Substitutions in a nanobody against a Mucorineae cyclin N-terminal domain-containing protein

Target sequence, possibly one domain of the protein: MSSTINTTQIVSHNPEAMLAFTTLTATNLLSCTNNINCKSLPPLNDFIQNLYHKKKRLSCAVKVFTLIYLLRLKSKLPDNARGGPDTPYRLFLAALLTSSKYLSESGTGLTSTQLSSLVHHAYTPKEINRMERSFLGLLRYDLWVSSKDIQSFIEHYGSFIQTDIHHVYLPLHGVSLLK

Starting nanobody (VHH): QVQLVESGGGLVQAGGSLRLSCAASGRTSRLFYMGWFRQAQGKEREFVATIDLLSNIAYYTNSVKGRFTISRDDATNTVYLQMNSLKPEDTAIYYCAADINALSIGIDDPDYYDYWGQGTQVTVSS

The site combines target helices bearing Thr87, Arg90, Leu91 and Arg130 to Phe135 with loops bearing Leu30, Cys38 and Leu77 to Pro85. The binder's CDR3 makes most of the starting contacts, flanked by CDR1 and CDR2. Numbering is sequential along each chain, not an antibody scheme. Nothing here is measured: the structures are predicted, and each effect comes from comparing modelled interfaces. Every trial alters the incumbent, the best binder so far.

Trial 1. Arginine 30 goes to asparagine in CDR1, and tyrosine 112 to phenylalanine in CDR3. Arg30 lies near the target's like-charged Arg133, while Tyr112 grazes target Leu77 and Pro78. Carrying both, the modelled complex appears more stable, and this design becomes the incumbent. Asn30 rests against target Arg130, and Phe112 against Pro78. Relieved repulsion and a less polar ring beside nonpolar residues could each contribute.

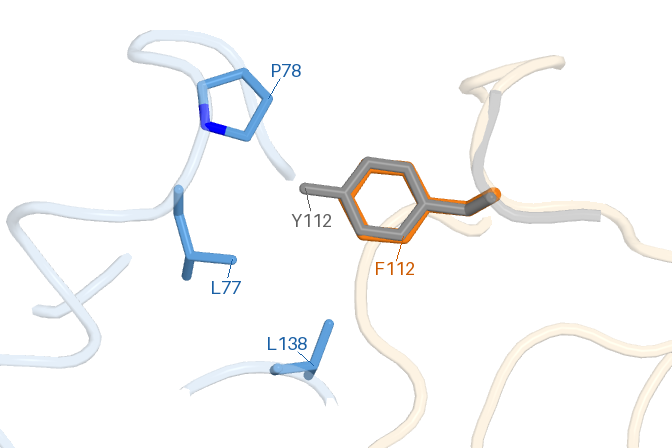
Tyrosine 112 to phenylalanine beside target Leu77, Pro78 and Leu138, with the old side chain gray, the new one orange and target residues blue. Each close-up shows one of several predicted models, with close polar atoms joined by dashes; the text follows the consensus of the predictions, so the two can differ.

Trial 2. Phenylalanine 32 goes to glutamate, and aspartate 109 to glutamine. Phe32 leans on target Arg130; Asp109 has no lasting contact. When these are introduced, the complex is predicted to be tighter, and both are kept. Glu32 forms salt bridges with target Arg130 and Arg133. Gln109 hydrogen-bonds to the target backbone at Asn80 and Arg82 and lies along Ala81 and Arg82. Charge pairing and the longer amide's reach are both plausible causes.

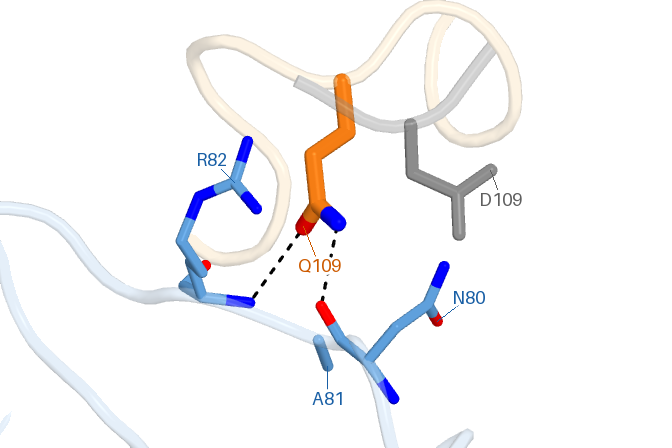
Aspartate 109 to glutamine, with target Asn80, Ala81 and Arg82.

Trial 3. Isoleucine 57, in CDR2, goes to tyrosine. The isoleucine only brushes target Asn37 and Lys39. The mutant is classed as affinity-enhancing in the prediction and takes over as incumbent. Tyr57 sits against target Lys39 and hydrogen-bonds to the backbone of Cys38 and Lys39, while binder Phe47 and Tyr60 gain contacts with the same loop. A longer side chain with a polar tip probably bridges a gap that isoleucine leaves.

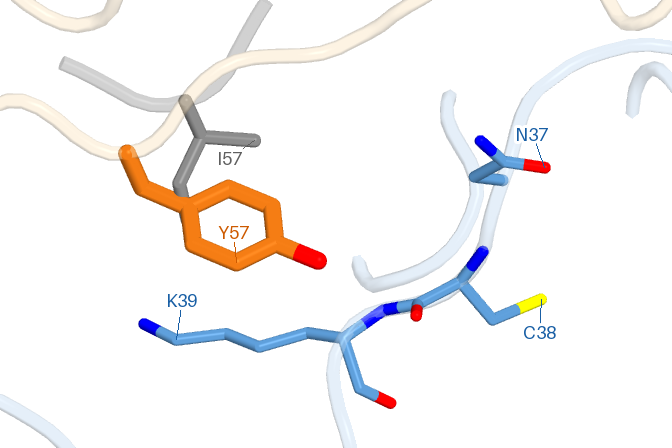
Isoleucine 57 to tyrosine, with target Asn37, Cys38 and Lys39.

Trial 4. Asparagine 30 goes to isoleucine, and serine 104 to glycine. Asn30 by now has no persistent partner, and Ser104 bonds backbone to backbone with target Gly84. In this model, the pair leaves the binder about as good at binding, so the incumbent stays. Ile30 finds no partner either. Gly104 keeps the Gly84 bond and adds a backbone bond to target Thr87, suggesting that the main chain does the work here.

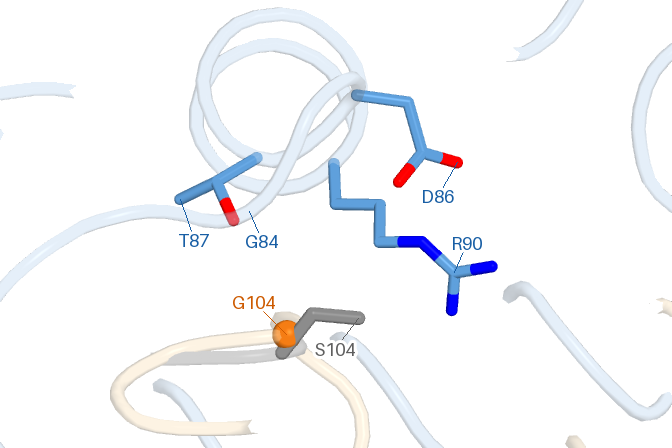
Serine 104 to glycine, with target Gly84, Asp86, Thr87 and Arg90.

Trial 5. Glutamate 32 goes to alanine. In the incumbent, the glutamate lies against target Arg130. Carrying alanine, the modelled complex appears about as stable, and the substitution is not kept. Ala32 hardly reaches Arg130. The acid therefore seems dispensable in this pose, which cautions against crediting its salt bridges for trial 2.

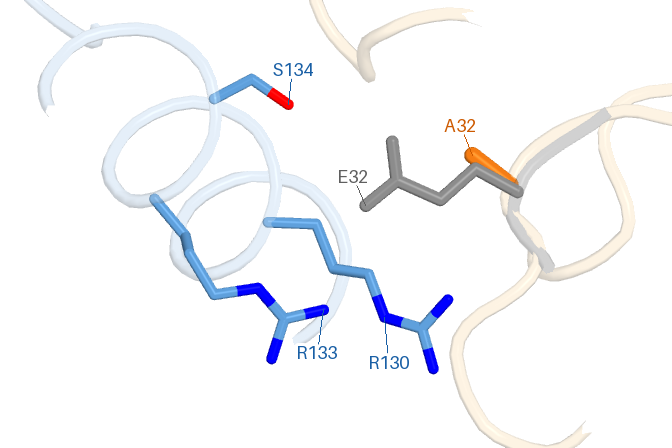
Glutamate 32 to alanine, with target Arg130, Arg133 and Ser134.

Trial 6. Glutamate 32 goes to arginine, and tyrosine 57 to phenylalanine. Glu32 touches target Arg130, and Tyr57 bonds to the target backbone at Cys38 and Lys39. With these introduced, the predicted complex is far weaker, and the incumbent stands. The binder settles differently: Arg32 pairs with target Asp86 but approaches Arg90, and Phe57 meets target Asn35 without the tyrosine's hydrogen bonds. Positive charge among arginines, the missing hydroxyl, or both may be responsible.

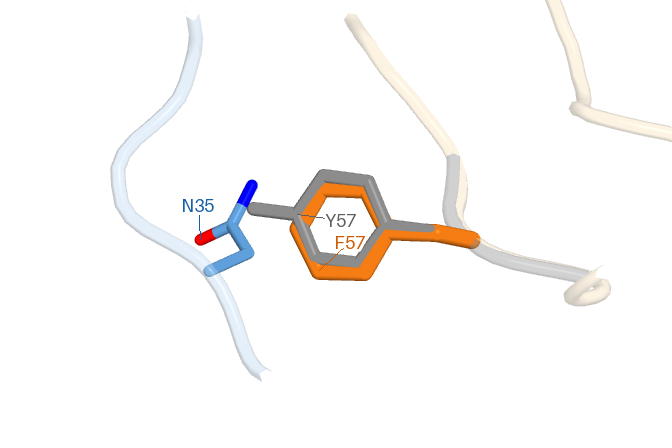
Tyrosine 57 to phenylalanine near target Asn35, with the old binder laid onto the new pose.

Trial 7. Tyrosine 59, in CDR2, goes to isoleucine. The tyrosine contacts target Ile36 and Pro85 and hydrogen-bonds to Asp86 and Arg90. The predicted classification is affinity-enhancing, making this the incumbent. The binder repositions, with Ile59 against target Arg82, Tyr57 against target Pro85, and Glu32 in a salt bridge with target Arg90. Since the tyrosine's hydrogen bonds are given up, the gain likely comes from the new seating that a smaller side chain allows.

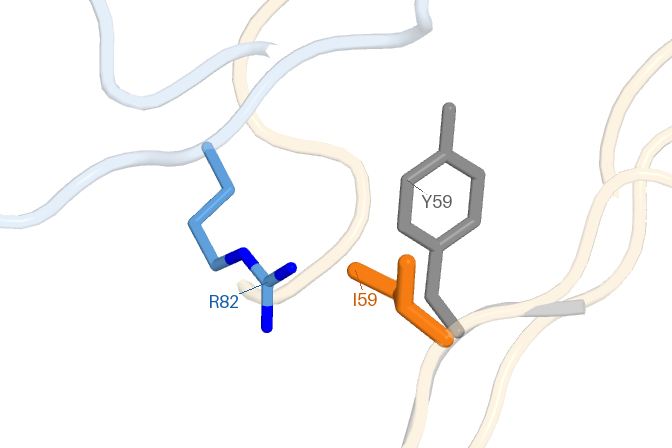
Tyrosine 59 to isoleucine near target Arg82, with the old binder laid onto the new pose.

Trial 8. Leucine 103, in CDR3, goes to asparagine. The leucine nestles among target Arg90, Leu91, Met131, Ser134 and Phe135, its backbone bonded to Thr87. In this model, asparagine leaves the binder much worse at binding, and it is dropped. Asn103 keeps the Thr87 bond and adds one to the Met131 backbone, but loses Ser134 and Phe135. That bond probably cannot repay the cost of burying an amide in a largely hydrophobic pocket.

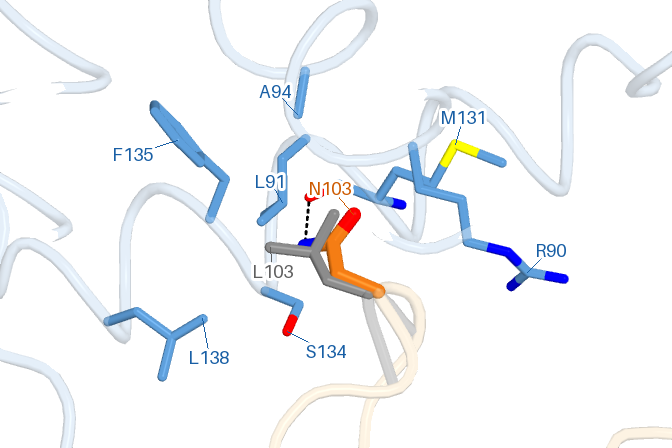
Leucine 103 to asparagine, with target Arg90, Leu91, Met131, Ser134 and Phe135 among the residues drawn.

Trial 9. Asparagine 101 goes to phenylalanine, and serine 104 to tyrosine. Asn101 skims target Ser134 and Leu138; Ser104 now hydrogen-bonds with target Gly84, Thr87 and Arg90. Carrying both rings, the modelled complex appears far less stable, and neither is kept. Phe101 gains no real contact. Tyr104 leans on Arg90 but retains only the Gly84 bond, and the binder moves, losing Glu32's salt bridge to Arg90. Crowding at 104 is plausible, though not isolated.

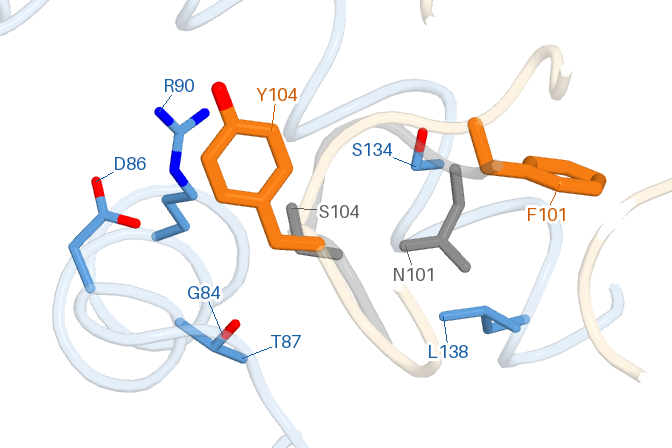
Serine 104 to tyrosine and asparagine 101 to phenylalanine, with target Gly84, Asp86, Thr87, Arg90, Ser134 and Leu138.

Trial 10. Serine 55 goes to tryptophan, and aspartate 108 to asparagine. Ser55 is at the edge of contact with target Cys38; Asp108 lies against target Arg82 and bonds to its backbone. When both are introduced, predicted binding is weaker, so the incumbent remains. Trp55 covers target Cys38 and Lys39, and Asn108 extends its contacts to Asn80 and Ala81. These additions do not explain the decline, though losing negative charge near Arg82, or Ser104's bond to target Arg90, might.

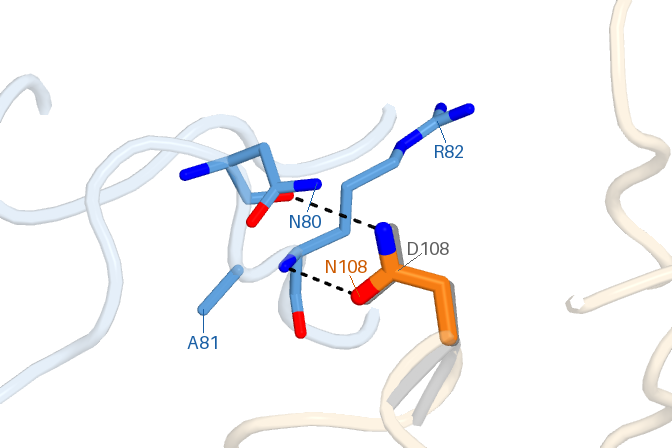
Aspartate 108 to asparagine, with target Asn80, Ala81 and Arg82.

Trial 11. Isoleucine 59 goes to tyrosine, and phenylalanine 112 to aspartate. Ile59 touches target Arg82, and Phe112 covers target Leu77, Pro78 and Leu138. The prediction classes this mutant as strongly affinity-reducing, and it is discarded. The binder is displaced: Tyr59 returns to target Ile36 and Pro85, Asp112 makes no stable contact, and binder Ile105 leaves Leu77 and Leu138. Undoing trial 7 and offering a charge to a nonpolar patch probably both hurt.

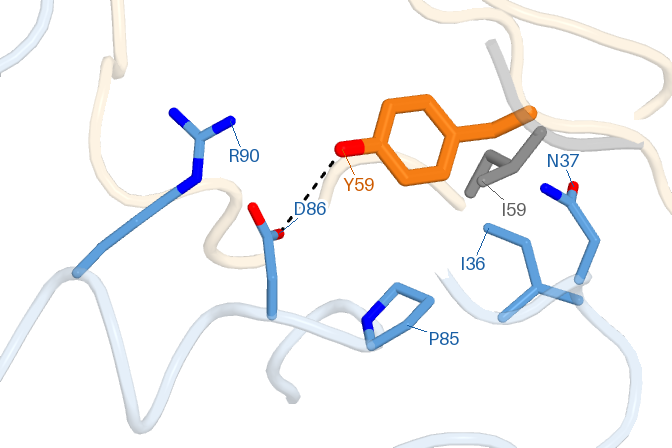
Isoleucine 59 to tyrosine with target Ile36, Asn37, Pro85, Asp86 and Arg90, the old binder laid onto the new pose.

Trial 12. Asparagine 30 goes to leucine, and alanine 102 to proline. Asn30 just reaches target Arg130. Ala102 fits against target Arg130 and Met131, its backbone bonded to Arg90 and Ser134. In this model, the pair makes the binder worse at binding, and the incumbent holds. Leu30 remains peripheral, while Pro102 loses the Ser134 hydrogen bond. Proline has no backbone NH to donate, making it the likelier cause.

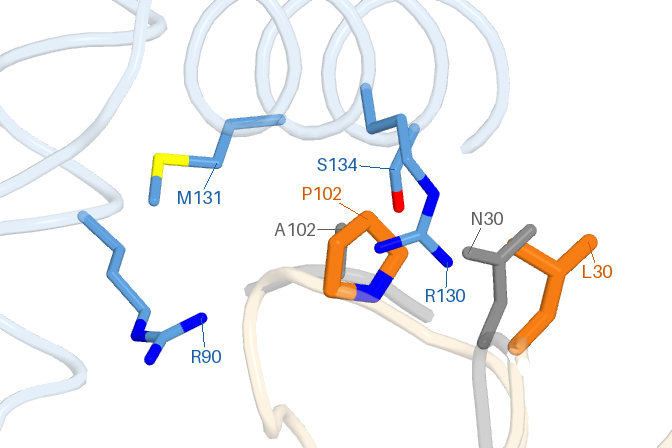
Alanine 102 to proline and asparagine 30 to leucine, with target Arg90, Arg130, Met131 and Ser134.

Trial 13. Isoleucine 59 goes to valine, and phenylalanine 112 to leucine. Ile59 meets target Arg82, and Phe112 spans target Leu77, Pro78 and Leu138. Carrying these smaller residues, the modelled complex appears less stable, and they are set aside. Val59 still meets Arg82, but Leu112 only grazes Leu138. Hydrophobicity alone may not suffice at 112 without the ring's breadth.

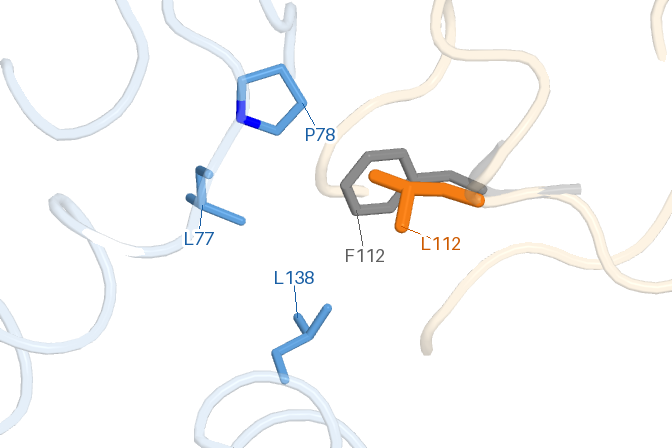
Phenylalanine 112 to leucine, with target Leu77, Pro78 and Leu138.

Trial 14. Tyrosine 33 goes to arginine, and serine 104 to glutamine. Tyr33 lightly touches target Gly84 and Pro85; Ser104 bonds with target Gly84, Thr87 and Arg90. With both introduced, the complex is predicted to be weaker, leaving the incumbent in place. Arg33 finds no regular partner. Gln104 keeps the backbone bonds but not the one to Arg90, which also loses binder Glu32. Extra bulk or positive charge may unsettle that arginine.

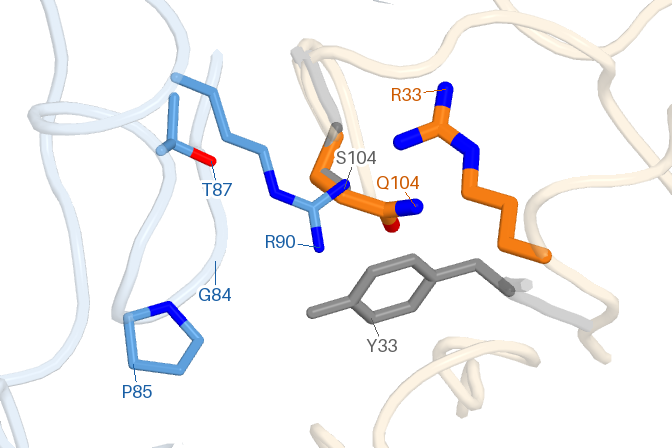
Serine 104 to glutamine and tyrosine 33 to arginine, with target Gly84, Pro85, Thr87 and Arg90.

Trial 15. Aspartate 108 goes to proline, and phenylalanine 112 to tyrosine. Asp108 bonds to the backbone of target Arg82, and Phe112 lies over target Leu77, Pro78 and Leu138. The predicted classification is strongly affinity-reducing, and neither is kept. Pro108 touches target Asn80 but gives up the Arg82 bond, and Tyr112 retains only Leu138. A stiffened loop and a hydroxyl at a nonpolar patch could share the blame.

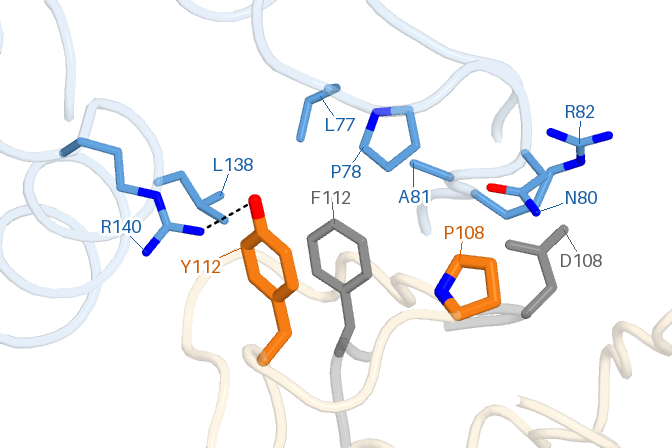
Phenylalanine 112 to tyrosine and aspartate 108 to proline, with target Leu77, Pro78, Asn80, Ala81, Arg82, Leu138 and Arg140.

The best design overall is that of trial 7, carrying Asn30, Glu32, Tyr57, Ile59, Gln109 and Phe112. It is predicted to bind far better than the start, with a confidently modelled interface.

Final nanobody: QVQLVESGGGLVQAGGSLRLSCAASGRTSNLEYMGWFRQAQGKEREFVATIDLLSNYAIYTNSVKGRFTISRDDATNTVYLQMNSLKPEDTAIYYCAADINALSIGIDQPDFYDYWGQGTQVTVSS

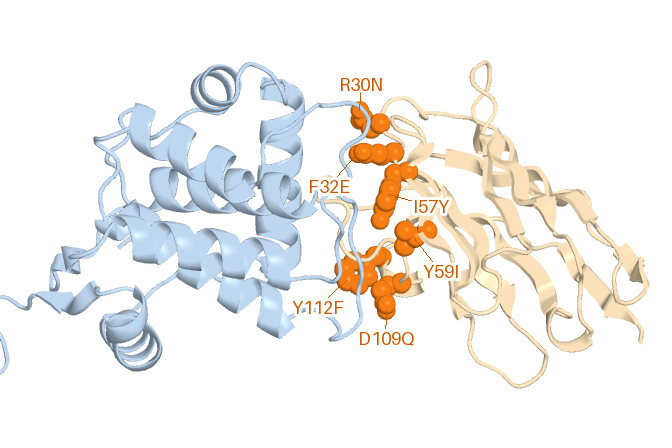
The whole final complex, target pale blue and binder pale orange, with side chains that differ from the start as orange spheres.

The predictions favor a binder whose CDR3 carries the interface. The clearest need is a hydrophobic side chain such as Leu103 in the pocket lined by target Leu91, Met131 and Phe135. Binder Ile105 and Phe112 cover the nonpolar surface around target Leu77 and Leu138. Small residues suit binder positions 102 and 104, whose backbones bond to target Gly84, Thr87, Arg90 and Ser134. Binder Gly106 to Gln109 follow the target loop at Ala81 and Arg82, largely through hydrogen bonds to its backbone.

In CDR2, single substitutions support tyrosine at 57 and isoleucine at 59. CDR1 faces target arginines and appears to suit neutral or acidic residues, although alanine matches glutamate at 32 in the earlier pose.

The predictions argue most directly against a polar residue at 103. With less certainty, because these were tried only in pairs, they disfavor arginine in CDR1, proline at 102 or 108, bulk at 104, and replacing the phenylalanine at 112 with a smaller or more polar side chain.